# Changing an antibody Fv against a putative biotin/lipoyl attachment domain

The target is a putative biotin/lipoyl attachment domain from Pseudomonadota.

Target sequence: MSDIKIDEALWASSIFPEGTLVRWLVPDGASVAAGHGIAVVRIEDALHEITAPSDGRITIVAGENSVVDPGALIATLSE

Starting Fv, numbered sequentially along each chain: VH: QVQLQESGPGLVKPSETLSLTCTVSGFSISKDQWHWVRQAPGKGLEWLGVIYSNGNTNYNTPFTSRLTISVDTSKNQFSLKLSSVTAADTAVYYCARQPSLTRFHWGQGTLVTVSS VL: EIVLTQSPDFQSVTPKEKVTITCRASQSVDQLLHWYQQKPDQSPKLLIKHATQLASGIPSRFSGSGSGTDFTLTINSLEAEDAATYYCQQQLNTELTFGQGTKLEIK

Computed backbone of the complex, before any changes:
């Protein structure tokens, strides 16, 4: 089981540490391949697609429209 | 790479059930999410529905009473059944894999004509 | 129940001209609005993702703008190969809603 966290580097040009989880591409419990797009976050005026770091089953932690901080845990990935 | 191929009857009689199969090669159907989209002659694209890797489906509202999407993992296939068809269901039917928000791998499309 | 309305439905255009196609959403879709090009007997090809971002391999004469409900696709100097039907598509929710399409033909 591994954590899916939003890369802090996405805030590199921002002084405001908040983002918004805009959309999940996959439902809770879905099986994904490595590199599959799983979520979209907005940081300031830019959308960023988050991808699965490995194969596995997604357990969603952060809901749509929730506030997310740098390094936020948004899901876990299990075999 | 990933290949998708639609198959099924090209002609279906009114009131019968339209049945298509999408055969997937180069990728396991047990992952990702799988769509059916159609395009009536001279018309725009119409999304029909999706099946997710967990077996859940989401159907476009007008089709919820007539549409079934299912998967057969042993054959690496997913299918479409659309019941009670009319001439309005004549279209090119595409299957598609969605690996990201904006990326789709489309099948070749197959024309299905609903006619007596 | 998001509806996307494109304008115009059809346009006959001269090479080298600037072409503008609009898409209006019935409710805000944020920037989750994408533009596709479809030529006869082909599957749709992604041009612009997330309202403004040029897709890989797409010529720079294509550009997109907008957020919320009003979006524009621009072809800055039309080429003959750009004759096609163009669709906007939203993905704010799980339904893949497409606009009705805009057909461009070359004079």
């Amino acid at each position: 089981m591994s954590d899916i966290k939003i890369d802090e580097a996405l805030w590199a040009s921002s002084i405001f540490p908040e983002g918004t989880l805009v959309r999940w591409l996959v439902p809770d419990g879905a099986s994904v391949a490595a590199g599959h797009g799983i979520a979209v976050v907005r940081i300031e005026d830019a959308l960023h697609e988050i991808t699965a770091p490995s194969d596995g089953r997604i357990t969603i932690v952060a809901g749509e429209n929730s506030v997310v901080d740098p390094g936020a845990l948004i899901a876990t990935l299990s075999e | 790479q990933v290949q998708l191929q639609e198959s099924g009857p090209g002609l279906v009689k009114p009131s019968e059930t339209l049945s298509l199969t999408c055969t997937v090669s180069g990728f396991s159907i047990s992952k990702d999410q799988w769509h059916w989209v159609r395009q009536a002659p001279g018309k725009g694209l119409e999304w029909l529905g999706v099946i997710y890797s967990n077996g859940n489906t989401n159907y476009n509202t007008p089709f919820t009473s007539r549409l079934t999407i299912s998967v057969d993992t042993s054959k690496n296939q997913f299918s479409l059944k659309l019941s009670s068809v009319t001439a309005a269901d004549t279209a090119v039917y595409y299957c598609a894999r969605q690996p990201s928000l904006t990326r789709f791998h489309w099948g070749q499309g197959t024309l299905v004509t609903v006619s007596s | 129940e998001i509806v996307l309305t494109q304008s115009p439905d059809f346009q006959s255009v001269t090479p080298k001209e600037k072409v503008t196609i609009t898409c209006r959403a019935s409710q805000s879709v944020d920037q989750l609005l994408h533009w596709y090009q479809q030529k006869p007997d082909q599957s749709p090809k992604l041009l612009i993702k997330h309202a403004t971002q040029l897709a890989s391999g797409i010529p720079s004469r294509f550009s997109g703008s907008g957020s919320g409900t009003d979006f524009t696709l621009t072809i800055n100097s039309l080429e003959a190969e750009d004759a096609a039907t163009y669709y906007c598509q939203q993905q704010l929710n799980t339904e893949l809603t497409f606009g009705q399409g805009t057909k461009l033909e070359i004079k």

All structures and binding outcomes here are computed predictions, not measurements.

## VH Q33->L + VH N54->H + VL L32->V

In the starting design, our first parent, VH Q33 and N54 hydrogen-bond to the target backbone at L25 and D28, respectively. VL L32 rests against target R23 and L47.

Together, these changes are predicted to strongly disfavor binding. The model finds no reliable pose, so the new contacts are unknown. Leucine cannot make glutamine's side-chain hydrogen bond, which may contribute.

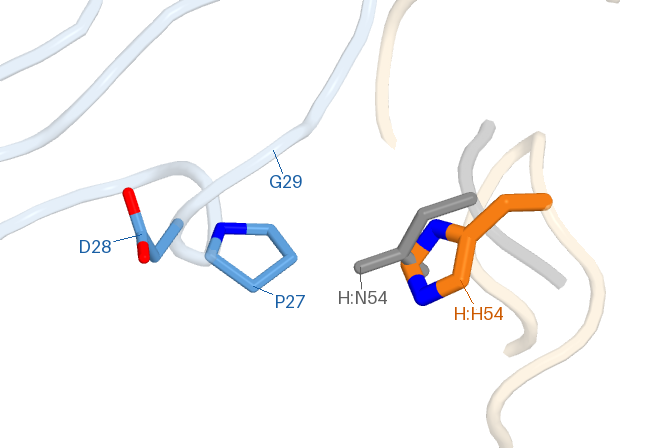
VH N54->H, overlaid on the parent's pose, with the old side chain gray, the new one orange and target P27, D28 and G29 blue. Throughout, dashed lines are the polar contacts of just the one model drawn; some don't hold up in repeat predictions, and the text doesn't count them.

## VL N93->T + VL T94->A

VL N93 hydrogen-bonds through its backbone to target R23, which VL T94 only grazes.

For this pair, predicted binding is higher, and the candidate becomes the parent. Both new residues merely brush R23, so the contacts do not explain the gain.

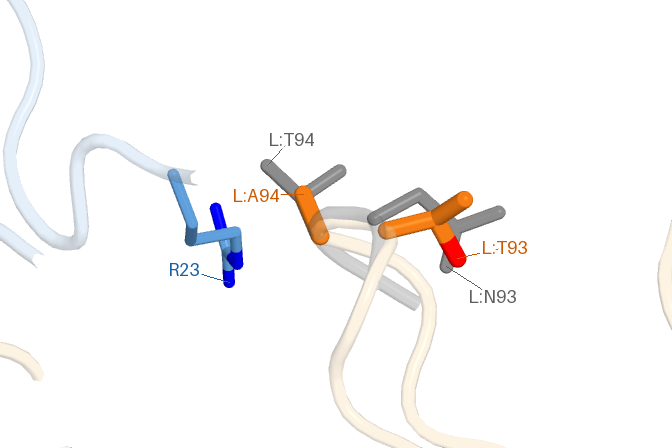
VL N93->T and T94->A beside target R23.

## VH N54->F + VH P99->K + VL A94->D

In this parent, VH N54 lightly touches target P27, D28 and G29. VH P99 shares a backbone hydrogen bond with target G37, and VL A94 grazes target R23.

This candidate's modelled affinity probably sinks below the parent's. VH F54 lies against target P27 and A30, VH K99 bonds through its backbone to target H36 and G37, and VL D94 forms a salt bridge with R23. However, VH Q98 loses its backbone bond to H36, so the added contacts may come at a cost to the fit of CDR-H3.

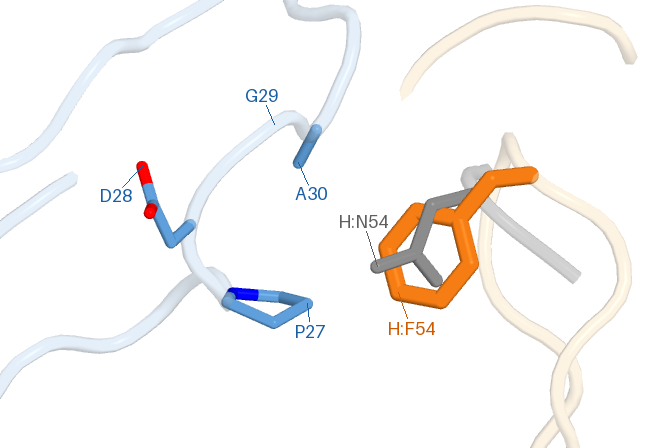
VH N54->F beside target P27, D28, G29 and A30.

## VL L92->D + VL A94->E

VL L92 skims target V22 and R23, and VL A94 also just reaches R23.

With these two acids, predicted binding suffers. VL D92 and L32 settle against R23, but VL E94 finds no lasting partner. Neither acid forms a salt bridge, so the cost of bringing charges to the interface may go unpaid.

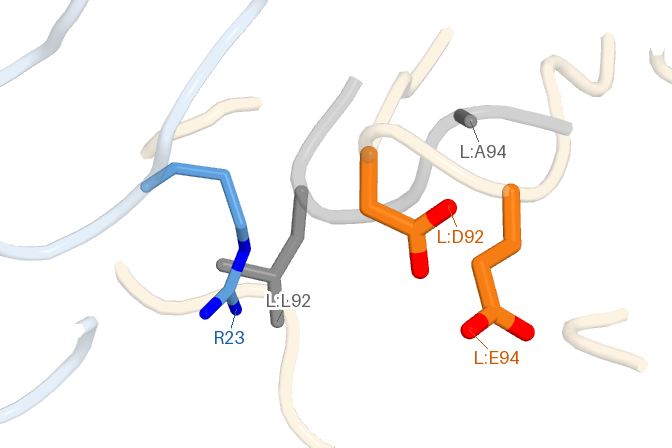
VL L92->D and A94->E near target R23, with the parent overlaid on the candidate's pose.

## VH S100->D + VL D30->N

VH S100 lightly contacts target L25, G37 and E49. VL D30 makes a salt bridge with target R42.

The prediction: a much worse binder. No dependable pose emerges. Asparagine removes the charge that pairs with R42, while the new aspartate could repel E49, and either might be responsible.

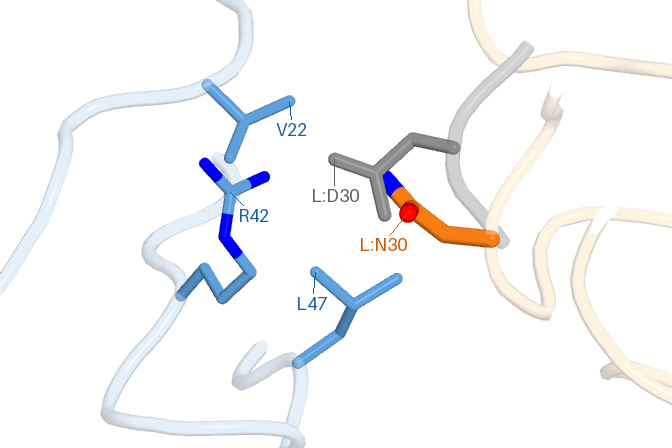
VL D30->N beside target V22, R42 and L47.

## VH S30->N + VH D32->T + VH S53->H

VH S30 grazes target S31. VH D32 shares a backbone hydrogen bond with S31 and both bonds to and leans on target H36. VH S53 sits against S31, bonding to its backbone.

These changes strongly disfavor binding in the model, which cannot place the Fv with confidence. Threonine may not replace aspartate's bond to H36, and histidine may be too large for serine's place.

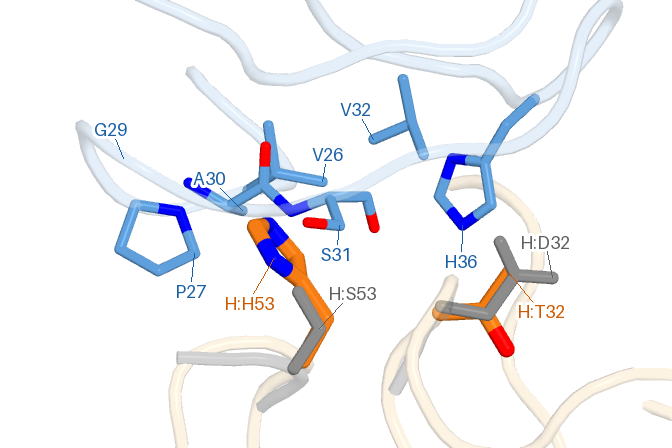
VH D32->T and S53->H, overlaid on the parent's pose, near target residues including S31, V32 and H36.

## VH S100->H + VL Q53->M

VH S100 sits lightly against target L25, G37 and E49, while VL Q53 just reaches target L47.

For this pair, computed binding is lower. VH H100 presses against E49 and hydrogen-bonds to it, and VH N54 meets target P27, but VL M53 has no stable contact. VH Q98 loses its bond to target H36, and VL Q31 and H50 lose their packing against L47. Accommodating the histidine ring may unsettle both chains.

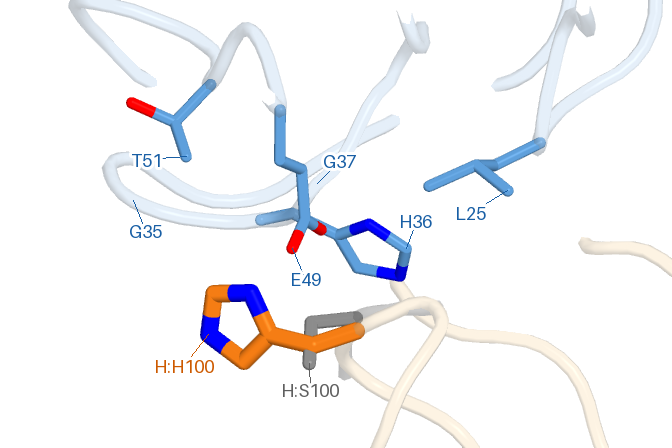
VH S100->H near target residues including L25, H36, G37 and E49.

## VH L101->S + VL D30->Y + VL L92->N

VH L101 lies against target L25 and bonds through its backbone to target E49. VL D30 pairs with target R42, and VL L92 skims target V22 and R23.

This candidate's predicted affinity probably falls far below the parent's. Its pose is uncertain, but giving up a hydrophobic contact and a salt bridge together is a plausible cause.

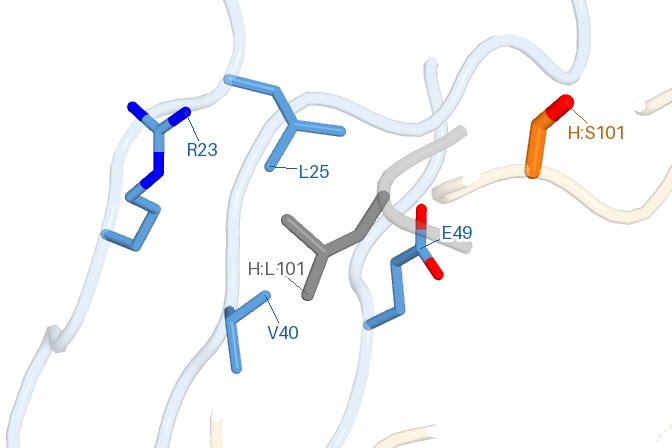
VH L101->S, overlaid on the parent's pose, near target R23, L25, V40 and E49.

## VL D30->A + VL T93->S

VL D30 supplies the negative charge opposite target R42, while VL T93 only brushes target R23.

Here, modelled binding suffers badly, and no trustworthy pose results. Threonine to serine is a mild change at a marginal contact, so suspicion falls mainly on the missing salt bridge.

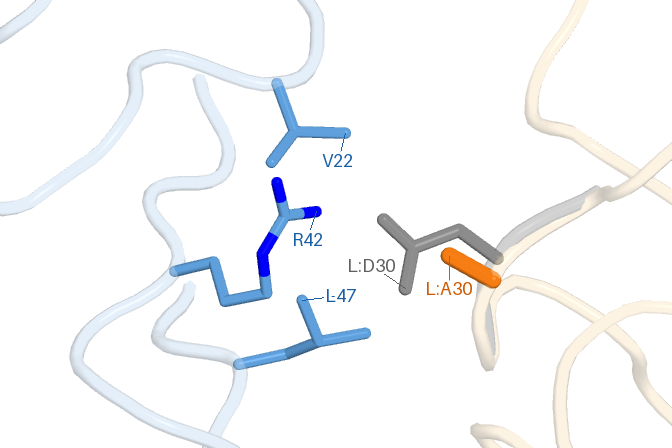
VL D30->A beside target V22, R42 and L47.

## VH Q33->N + VL Q91->E

VH Q33 hydrogen-bonds to the backbone of target L25, and the backbone of VL Q91 bonds to target R23.

The computed result: a worse binder. Both new residues keep those bonds, and VH N54 gains packing against target P27. VH Q98 loses its bond to target H36, which may matter, but the contacts do not show which change is costly.

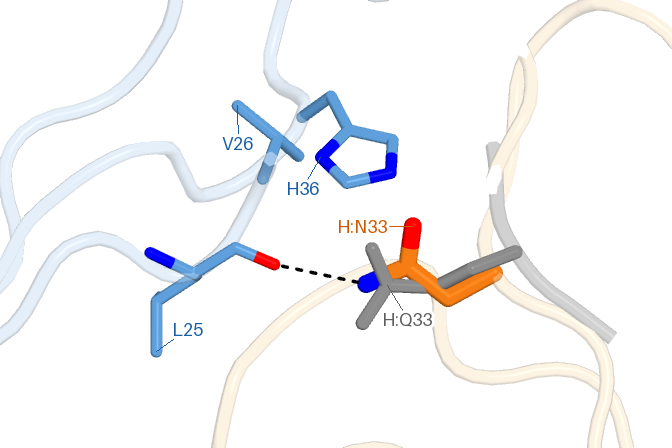
VH Q33->N beside target L25, V26 and H36.

## VH I29->V + VH N56->S + VL E95->L

None of the three original residues touches the target consistently.

Together, these changes favor predicted binding, and all pass into the new parent. VH S56 grazes target P27, while VH V29 and VL L95 still lack steady contacts. Elsewhere, VH Q33 now nestles against target L25 and VL L32 against target R23. The benefit may therefore be indirect, arising from how the loops sit.

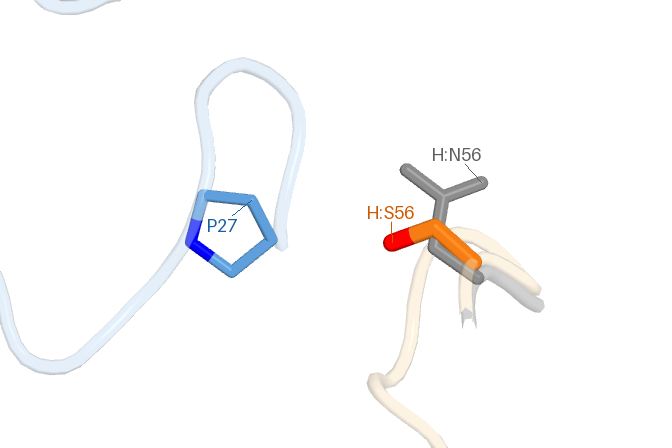
VH N56->S beside target P27.

## VH K31->I + VH Q33->N

VH K31 rests on target A33 and forms a salt bridge with target D55. VH Q33 lies against target L25 and bonds to its backbone.

For this pair, expected binding is higher, and both changes are carried forward. VH I31 meets target V32, while VH N33 keeps the backbone bond. VH F27, N54 and L101 gain packing against target H36, P27 and L25, respectively, although VL L32 loses its hold on target R23. A closer VH fit seems to outweigh the lost salt bridge. Q33->N also appeared in a losing pair, so its own contribution is unclear.

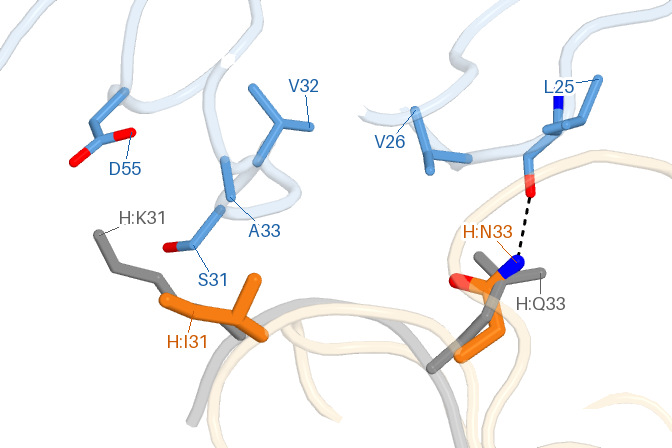
VH K31->I and Q33->N near target residues including L25, V32, A33 and D55.

## VH S30->Y + VL D30->I + VL A94->W

VH S30 and VL A94 make glancing contact with target S31 and R23, respectively. VL D30 pairs with target R42.

These changes are predicted to strongly disfavor binding. VH Y30 leans on S31, VL I30 lies against target V22, R42 and L47, and VL W94 hardly reaches R23. The extra packing apparently cannot replace the charge pair.

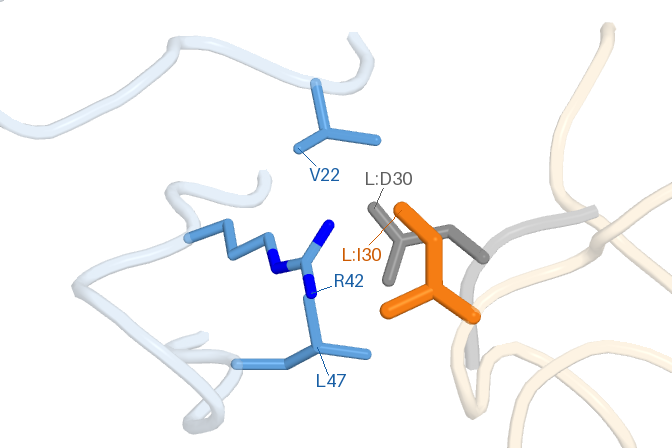
VL D30->I beside target V22, R42 and L47.

## VL D30->W + VL T93->E

VL D30 holds the salt bridge to target R42, and VL T93 grazes target R23.

For this pair, modelled binding is much lower. VL W30 rests on target V22 and R42, and the backbone of VL E93 bonds to R23. VH F27 and P99 lose their packing against target H36, as does VL L32 against target V40. Every candidate lacking VL D30 fares far worse, which points to its charge, although it is never changed alone.

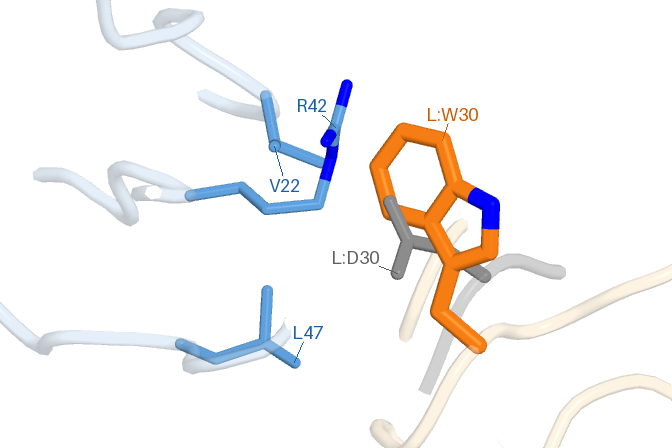
VL D30->W beside target V22, R42 and L47.

## VH P99->T + VL Q91->D + VL L92->D

VH P99 rests on target H36 and shares a backbone bond with target G37. VL Q91 bonds through its backbone to target R23, and VL L92 skims target V22 and R23.

This candidate's predicted affinity probably stays level with that of the parent, which is retained. VH T99 and VL D91 preserve the old contacts, VL D92 grazes R23, and VL L32 loses its packing against target V40. The tolerance may reflect hydrogen bonds made by the backbone, which need no particular side chain.

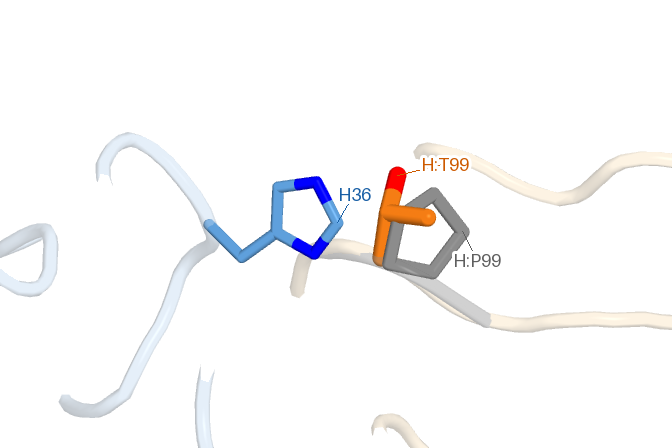
VH P99->T beside target H36.

## What this target wants from a binder

The best design carries VH I29->V + VH K31->I + VH Q33->N + VH N56->S + VL N93->T + VL T94->A + VL E95->L. Its interface is modelled with confidence, and it is predicted to bind far better than the starting Fv.

Final sequences: VH: QVQLQESGPGLVKPSETLSLTCTVSGFSVSIDNWHWVRQAPGKGLEWLGVIYSNGSTNYNTPFTSRLTISVDTSKNQFSLKLSSVTAADTAVYYCARQPSLTRFHWGQGTLVTVSS VL: EIVLTQSPDFQSVTPKEKVTITCRASQSVDQLLHWYQQKPDQSPKLLIKHATQLASGIPSRFSGSGSGTDFTLTINSLEAEDAATYYCQQQLTALLTFGQGTKLEIK

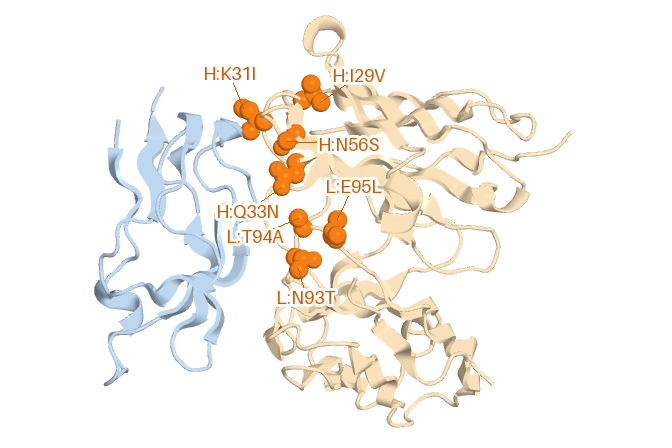
The final complex, with the target pale blue, the binder pale orange and side chains that differ from the start as orange spheres.

On VL, the predictions most consistently favor aspartate at position 30, opposite target R42. Nearby, VL Q31 and L32 cover the hydrophobic patch formed by target V40 and L47. The backbone of VL Q91 engages target R23, and small, uncharged residues are favored at VL 93 and 94.

On VH, they favor compact polar side chains: D32 bonds to target H36, while N33, S53 and N54 bond to the target backbone at L25, S31 and D28. Nonpolar and aromatic groups surround these bonds, with VH F27 and P99 on target H36, VH I31 on target V32, VH Y52 on target P27, and VH L101 on target L25 and V40.

The predictions argue against replacing VL D30, putting an acid at VL 94, or exchanging VH S100 for aspartate or histidine, though each warning rests on combined changes. They favor preserving the fit of both chains over adding a local contact that disturbs it.